# Nanobody mutations at an acidic site on a tRNA methyltransferase

A surface rich in carboxylates is hard to bind, because a partner must make up for the water it strips from each charge. This site on the tRNA (pseudouridine(54)-N(1))-methyltransferase of Methanospirillum hungatei JF-1 posed that problem, with aspartates and glutamates spread among basic and aliphatic residues in helices and loops.

Target sequence: MTSFTVIGHTACTDASFPLDDLPGKGGRMDLLCRAVASSLFLSHGIREDTTCDIMLLGQPHPGRIIRFDGSALRSLSPDERNIASSIKRALAIPAGKTFREAGPGLLTRKGTLADQLSEKHYAVLDESGVDIRKVATEELPDAFLLSDNRNFSDDEMELIRDIPKYSLGPAIVHADHAIVLILNEIDRRRSGWI

Starting binder, a 126-residue nanobody (VHH): QVQLVETGGGLVQPGGSLRLSCTASGFTFSDSAFRWVRQAPGKGLEWLSGIYAHIGLKTYADSVKGRFTISRDNAKNTLYLQMNSLQPDDTAVYFCAAYTRDPPGSGRGGFAKVYWGQGTQVTVSS

Co-folded model of the target and the binder:
């Protein structure tokens, strides 16, 4: 089981955003949609052992989490509009502190980064981290934290300062590309490819 | 020379309690985060609980929430796991892990390294 948490610092937290302005009125929802797609889609199917959580920290009510669970997802397609439609459906459901189902493999709750960190053993994917190729397979966690196009906030940095940070290569890449790179690394290790 | 030494394991009856200790040396204990992890026979590693250095946040896996309690004593450089209501499927080797920037004074990135103890056996059986 591989898990992702991607922080959307400005992402809209209700269903009001238009599908034709994900970057603007969606508060960079386009980035989160691409991260979901990169986490879950293969050429001919969905990664059934992968979960992608997006954290929506924009207006009106910061602190909404939407989970895409590859083991249970049905009828999702990788295009941004389809994924954003699913996000809108999840946001239309009243959320409490525990996950509620908005559809097969689509869940939502209120929560914080501390709540996410409490569920799994995380590492941060960040260009300043240790080269992942120097990290033994036994030391790799099953959960990875990424930021959107913004740096981690001071409060977020305080929560994560004590967990490992890993780099995926010399180039600085967008979160969706970083997800593909770490999944390839994991695939190669699990399959005996080096 | 980072060292983590777990103690307090042993044989216990179902429903019983144990307190594990992890005594640390070779790094700045108070600036480090810690985890308890276990490995049951023939199974992979299972993260159980964690404690952060600076904000006092404690974390628990669902499998142990309400039964296990993590704590730390910075004056004694010791991490604890209080385990209550033990059941046979809690039988495992229990490890502590430290996430610290010490002793390698890395100026680059300020990231933590992971160090592991040798483990202590817990057996829950009649």

Every structure and outcome here reflects how a prediction model saw the interface, and none was measured in a lab. Each variant was built on and compared with the incumbent, the best design up to that point. Residues are numbered sequentially along each chain, not by an antibody scheme, and all mutations were in the binder.

## Variant 1: p.Gly109Phe and p.Ala112Leu

Two small CDR3 residues became larger and more hydrophobic. Their original contacts were unknown, since the starting design could not be placed reliably on the target. Predicted binding improved, and this variant became the incumbent.

Leu112 lay against target Asp162, Ile163 and Pro164, while Phe109 found no consistent partner. Leucine plausibly suited the nonpolar part of that loop, but neither mutation was tested alone.

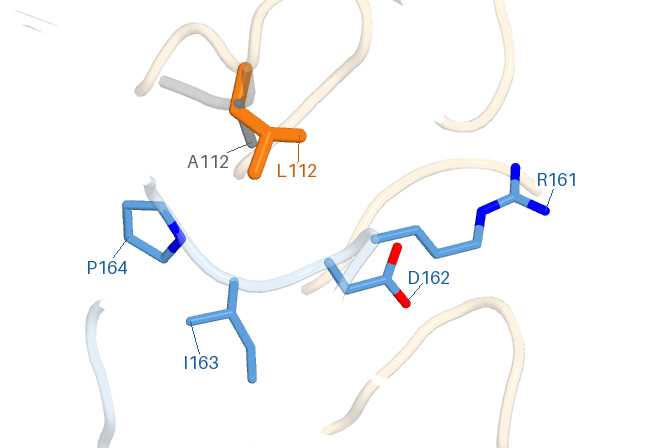
The p.Ala112Leu mutation, with the old side chain in gray, the new one in orange and target Arg161, Asp162, Ile163 and Pro164 in blue. Throughout, dashed lines are the polar contacts of just the one model drawn; the discussion ignores those that don't recur across predictions.

## Variant 2: p.Arg101Pro and p.Gly107Pro

Prolines replaced two CDR3 residues. Arg101 had formed a salt bridge with target Asp162 and, despite their like charges, rested against target Arg161 and hydrogen-bonded to its backbone. Gly107 had grazed that same arginine. Predicted binding was greatly reduced.

No reliable binding geometry remained. Either the lost arginine contacts or a stiffened loop could have been responsible.

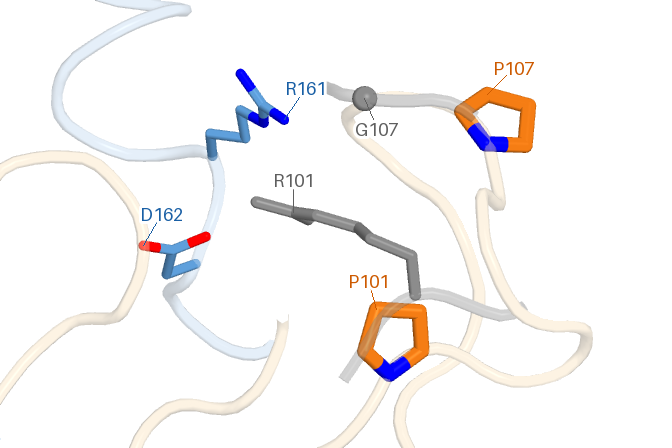
The p.Arg101Pro and p.Gly107Pro mutations beside target Arg161 and Asp162.

## Variant 3: p.Gly110Pro

Gly110 in CDR3 had made no lasting contact with the target. With proline there, predicted binding was slightly reduced.

Pro110 brushed target Lys165, but binder Ala33 and His54 lost contacts with target Asp162, and binder Arg108 lost its salt bridge to target Asp154. A more restricted backbone may have shifted the loops.

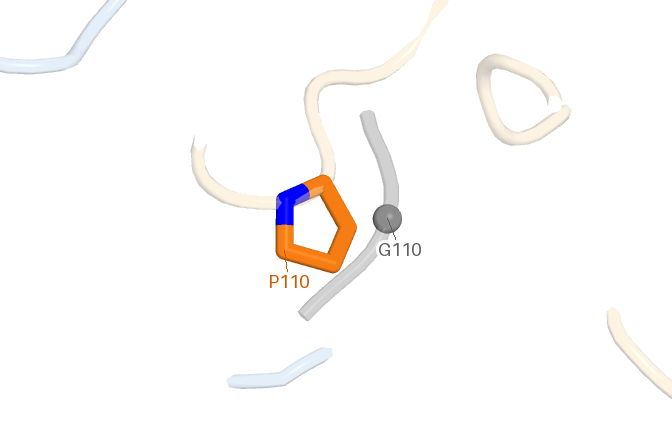
The p.Gly110Pro mutation, with no target residue near enough to draw.

## Variant 4: p.His54Ser

His54 in CDR2 had touched target Glu158 and Arg161, hydrogen-bonding to the glutamate and, through its backbone, to target Asp162. Serine left predicted binding essentially unchanged, and the incumbent stayed.

Ser54 kept the Arg161 contact and the backbone bond but no longer reached Glu158, which suggested that the imidazole ring was dispensable.

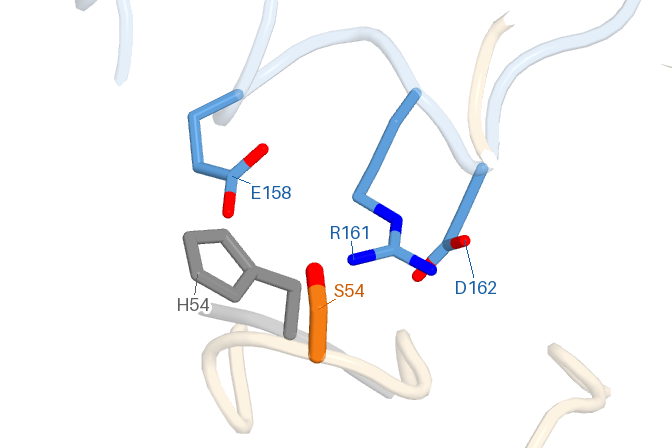
The p.His54Ser mutation beside target Glu158, Arg161 and Asp162.

## Variant 5: p.Tyr52Leu and p.Gly110Pro

Tyr52 in CDR2 had rested on target Asp162 and Ile163, whereas Gly110 had no regular partner. Changing them to leucine and proline reduced predicted binding.

The binder's placement became uncertain. Since p.Gly110Pro alone had cost little, losing the broad aromatic ring probably added to the penalty.

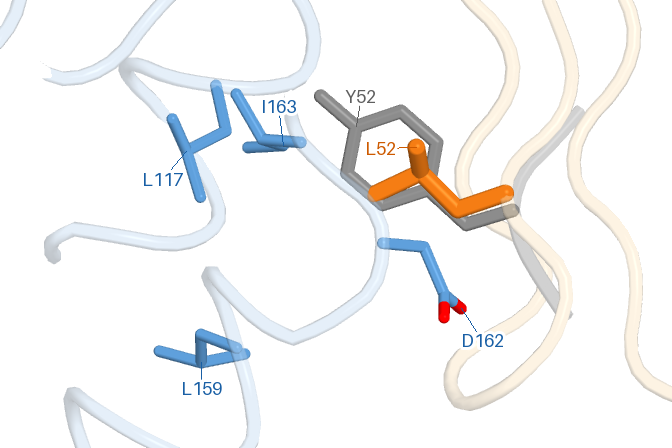
The p.Tyr52Leu mutation beside target Leu117, Leu159, Asp162 and Ile163.

## Variant 6: p.Arg101Pro

This time proline replaced only Arg101, the partner of target Arg161 and Asp162. Predicted binding was about unchanged, and the mutation was not kept.

Pro101 made no persistent contact, so the salt bridge apparently brought little net benefit, perhaps being offset by repulsion from target Arg161. The large loss in variant 2 therefore pointed to p.Gly107Pro or to the two prolines together.

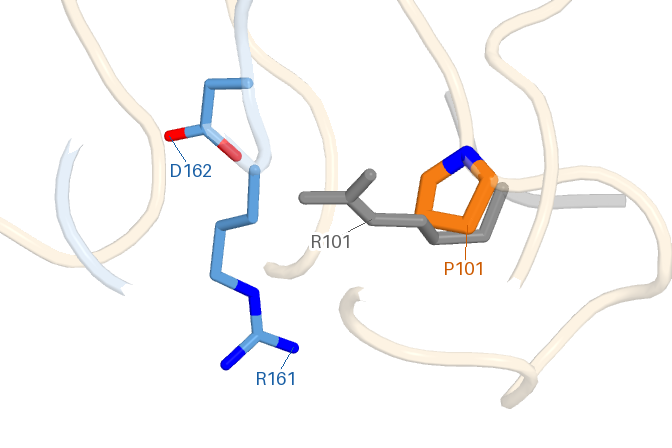
The p.Arg101Pro mutation beside target Arg161 and Asp162.

## Variant 7: p.His54Tyr and p.Leu112Trp

Larger aromatics replaced His54, which had contacted target Glu158, Arg161 and Asp162, and Leu112, which had covered target Asp162 through Pro164. The result was a large reduction in predicted binding.

The model no longer settled on a complex. Crowding around the target loop was a possible cause, though it could not be assigned to either ring.

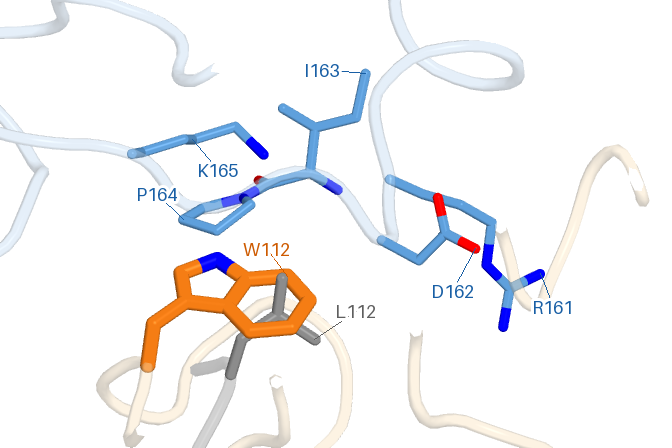
The p.Leu112Trp mutation beside target Arg161 through Lys165.

## Variant 8: p.Arg35Gln and p.Tyr99Asn

Arg35 in CDR1 had leaned on target His121 and hydrogen-bonded to it, while Tyr99 in CDR3 had lain against target Pro164. Predicted binding was reduced when both became amides.

No dependable arrangement emerged. The shorter side chains may have failed to reach those partners, but their effects were not separated.

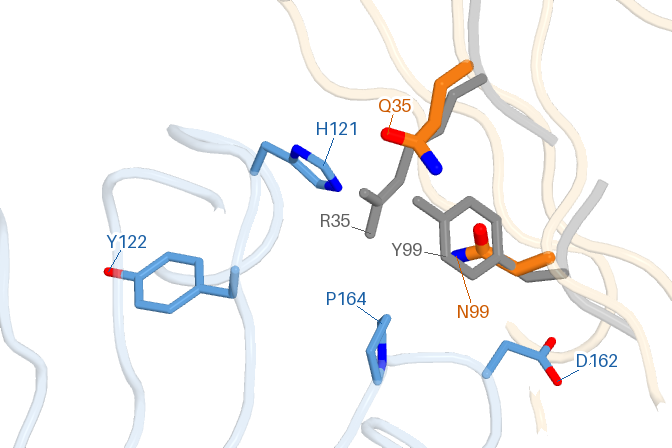
The p.Arg35Gln and p.Tyr99Asn mutations beside target His121, Tyr122, Asp162 and Pro164.

## Variant 9: p.Arg35Gln and p.Ala53Tyr

Glutamine again replaced Arg35 at target His121, and tyrosine replaced Ala53 in CDR2, whose backbone had hydrogen-bonded to target Asp162. Predicted binding was sharply reduced.

The complex was too uncertain to assign contacts. A bulky ring beside Asp162 may have compounded the loss of arginine.

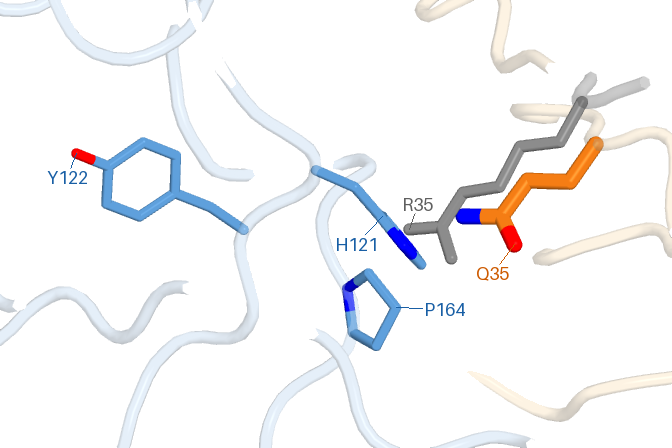
The p.Arg35Gln mutation beside target His121, Tyr122 and Pro164.

## Variant 10: p.Ala53Ser

Ala53 had engaged target Asp162 only through its backbone. Serine improved predicted binding and was carried forward in the new incumbent.

Ser53 kept the backbone bond and added a side-chain hydrogen bond to Asp162. Next door, binder His54 exchanged its bond to Asp162 for one to the backbone of target Glu158. A small hydroxyl probably helped satisfy the carboxylate without needing much room.

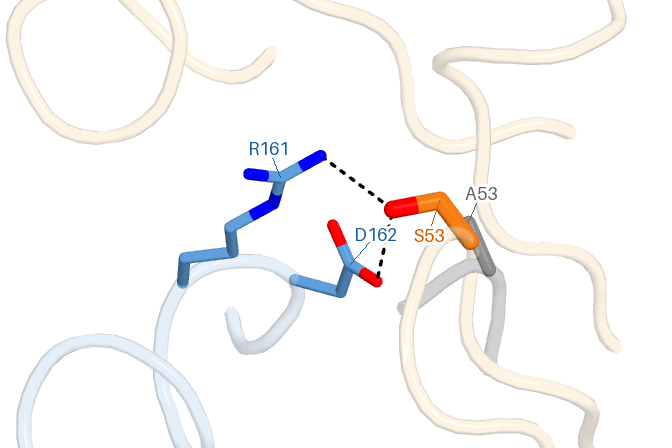
The p.Ala53Ser mutation beside target Arg161 and Asp162.

## Variant 11: p.Val114Leu

Val114 in CDR3 had lacked any stable target contact. Predicted binding was improved by leucine, and this variant took over as the incumbent.

Leu114 reached target Glu139, and binder Tyr52 regained a contact with target Asp162 that had lapsed in variant 10. The extra carbon likely let leucine meet the nonpolar stem of the glutamate.

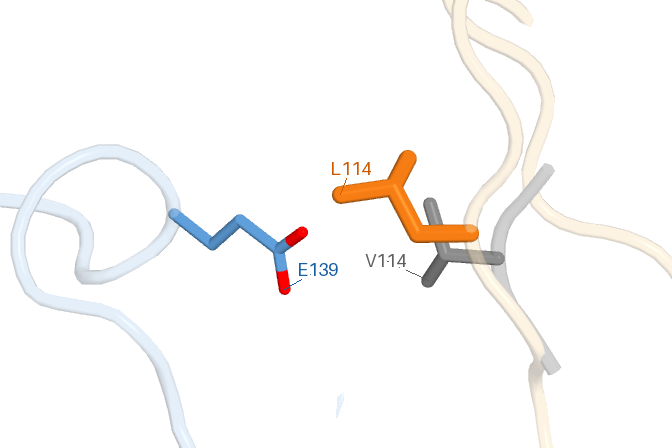
The p.Val114Leu mutation beside target Glu139.

## Variant 12: p.Ala33Gly and p.Tyr52Leu

Ala33 in CDR1 had sat against target Asp162, and Tyr52 against both Asp162 and Ile163. Trimming them to glycine and leucine reduced predicted binding.

Leu52 held only Ile163, Gly33 had no regular contact, and binder Ser53 lost its backbone bond to Asp162. Together, the mutations seemed to loosen the fit around that aspartate.

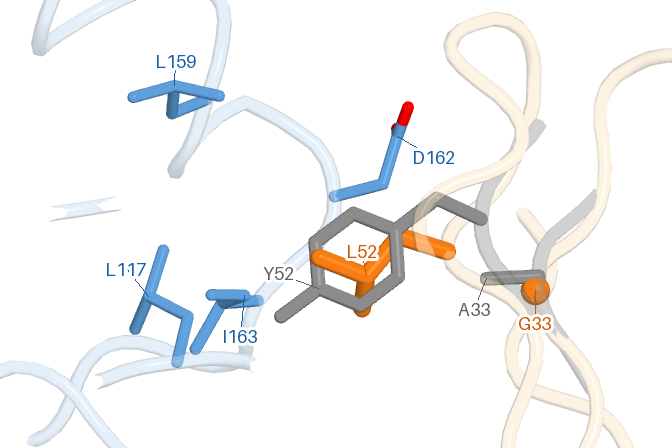
The p.Tyr52Leu and p.Ala33Gly mutations beside target Leu117, Leu159, Asp162 and Ile163.

## Variant 13: p.Leu57Val

Leu57 in CDR2 had only skimmed Ala114, Leu117 and Ser118 on a target helix. With valine, predicted binding was greatly reduced.

Val57 settled on Ser118. New hydrogen bonds formed to target His121 and Leu117, while binder Ala33 and Tyr52 lost touch with target Asp162. The shorter, beta-branched residue may have drawn the binder toward the helix, although the contacts did not explain so large a loss.

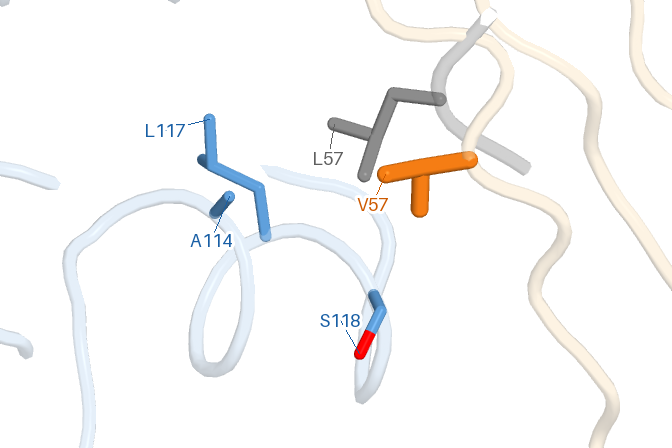
The p.Leu57Val mutation beside target Ala114, Leu117 and Ser118.

## Variant 14: p.Gly107Pro and p.Phe111Ile

In CDR3, Gly107 had lightly touched target Arg161, and Phe111 had no consistent partner. Substituting proline and isoleucine reduced predicted binding substantially.

Pro107 lost the light contact, Ile111 just reached target Val130, and binder Ala33 and Tyr52 again parted from target Asp162. Proline may have excluded a loop shape open to glycine, but isoleucine could also have contributed.

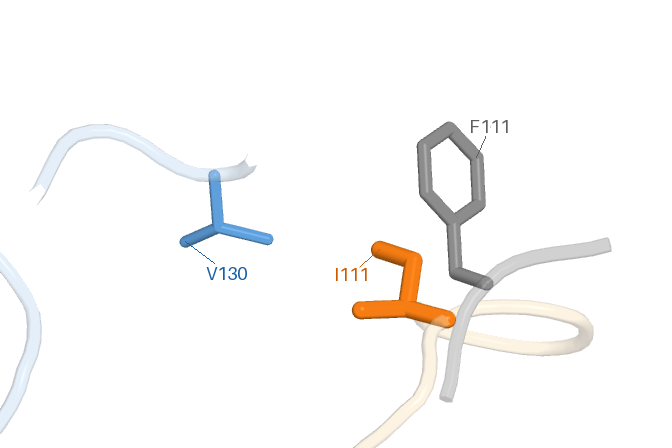
The p.Phe111Ile mutation beside target Val130.

## Variant 15: p.Tyr52Arg

Arginine replaced the tyrosine that had covered target Asp162 and Ile163. Predicted binding was severely reduced.

The binder could no longer be positioned with confidence. Even beside an aspartate, a flexible cation appeared to be a poor substitute for a flat ring.

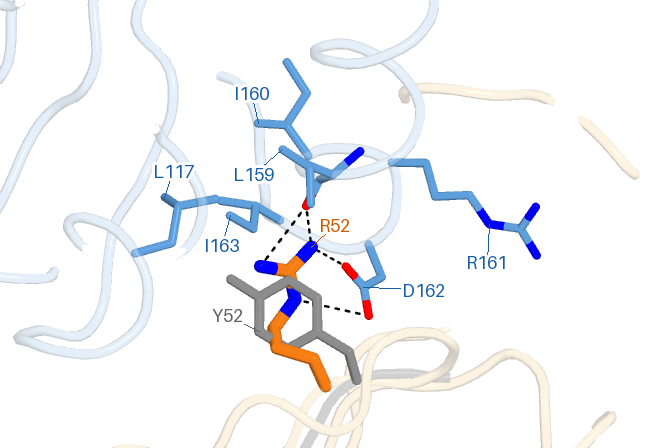
The p.Tyr52Arg mutation beside target Leu117 and Leu159 through Ile163.

## Variant 16: p.Tyr99Ile

In the incumbent, Tyr99 had both hydrogen-bonded to target His121 and rested on target Pro164. Isoleucine brought a large reduction in predicted binding.

Ile99 made only glancing contact with target Asp162 and Pro164, and binder Ser53 lost its backbone bond to Asp162. Tyrosine probably fitted because it offered a ring to the proline and a hydroxyl to the histidine.

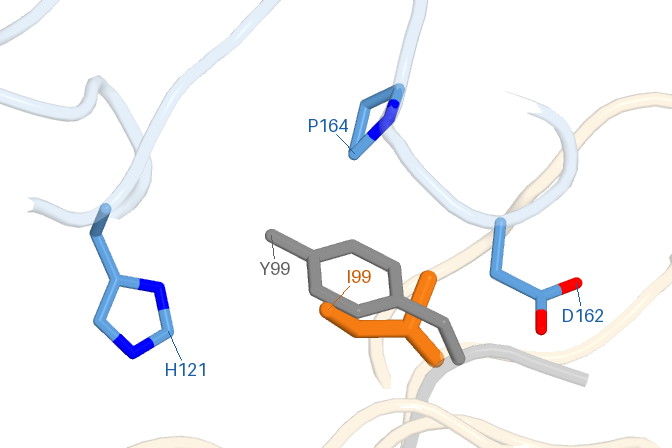
The p.Tyr99Ile mutation beside target His121, Asp162 and Pro164.

## Variant 17: p.Lys58Thr and p.Gly107Pro

Lys58 in CDR2 had brushed target Ser118, as Gly107 had target Arg161. With threonine and proline in their places, predicted binding was probably reduced, and the incumbent stayed.

Thr58 kept the faint contact, Pro107 did not, and binder Arg101 lost its bond to the backbone of target Arg161. Loop restriction was again a candidate, though p.Gly107Pro was not isolated.

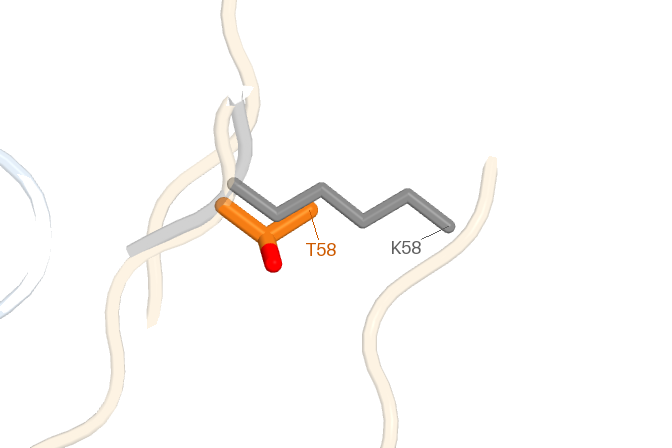
The p.Lys58Thr mutation, with no target residue near enough to draw.

## Variant 18: p.Ala33Tyr and p.Arg35Ser

In CDR1, Ala33 had abutted target Asp162, and Arg35 had hydrogen-bonded to target His121 and the Asp162 backbone. Predicted binding was greatly reduced by the change to tyrosine and serine.

No trustworthy placement was found. Tyrosine may have been too large for the space, serine too short to bridge the two partners, or both.

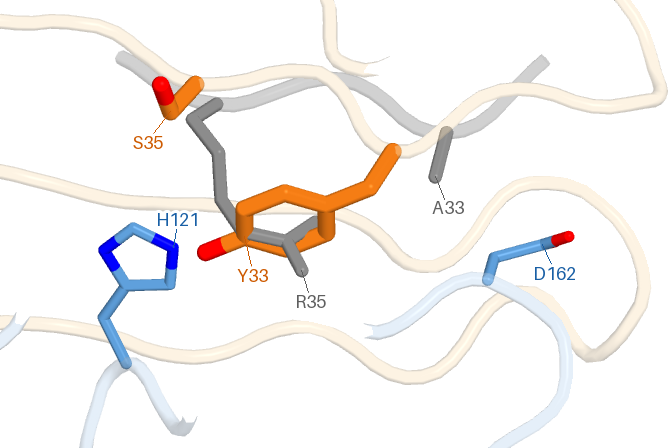
The p.Ala33Tyr and p.Arg35Ser mutations beside target His121 and Asp162.

## Final design: p.Ala53Ser, p.Gly109Phe, p.Ala112Leu and p.Val114Leu

Variant 11 was the best design overall. Its predicted binding was greatly improved over the start, and its interface was modelled with moderate confidence.

Final sequence: QVQLVETGGGLVQPGGSLRLSCTASGFTFSDSAFRWVRQAPGKGLEWLSGIYSHIGLKTYADSVKGRFTISRDNAKNTLYLQMNSLQPDDTAVYFCAAYTRDPPGSGRFGFLKLYWGQGTQVTVSS

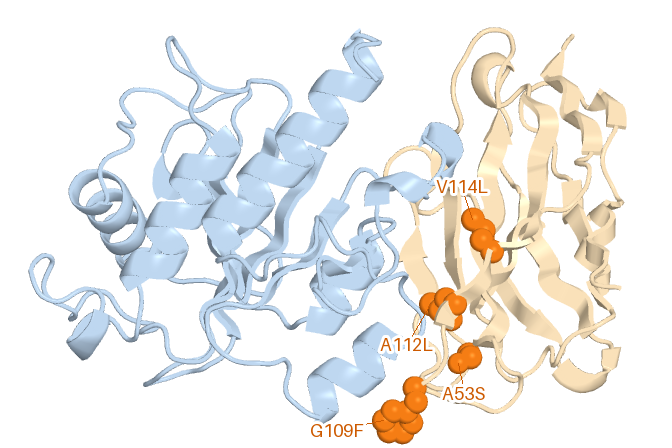
The whole final complex, with the target in pale blue, the binder in pale orange and the side chains that differ from the start as orange spheres.

## What the target asked of a binder

The predictions favored a close fit around the target loop from Asp162 to Pro164. On the binder, this meant a small Ala33, an aromatic Tyr52, a compact hydrogen-bond donor in Ser53 and an aliphatic Leu112. Binder Arg35 and Tyr99, both long with polar tips, linked that loop to target His121. Leucine was preferred to valine at binder position 114, beside target Glu139, and at 57, beside target Ser118. The evidence for binder positions 33, 35 and 112 came only from paired mutations.

Fit appeared to count for more than charge, since binder Arg101 could give up its salt bridge at little cost and arginine at 52 fared badly. The predictions disfavored replacing either binder Tyr52 or Tyr99 with the non-aromatic residues tried, shortening Leu57 and, mildly, placing proline at 110. With less certainty, they also argued against proline at 107, shortening Arg35 and crowding the target loop with additional large rings.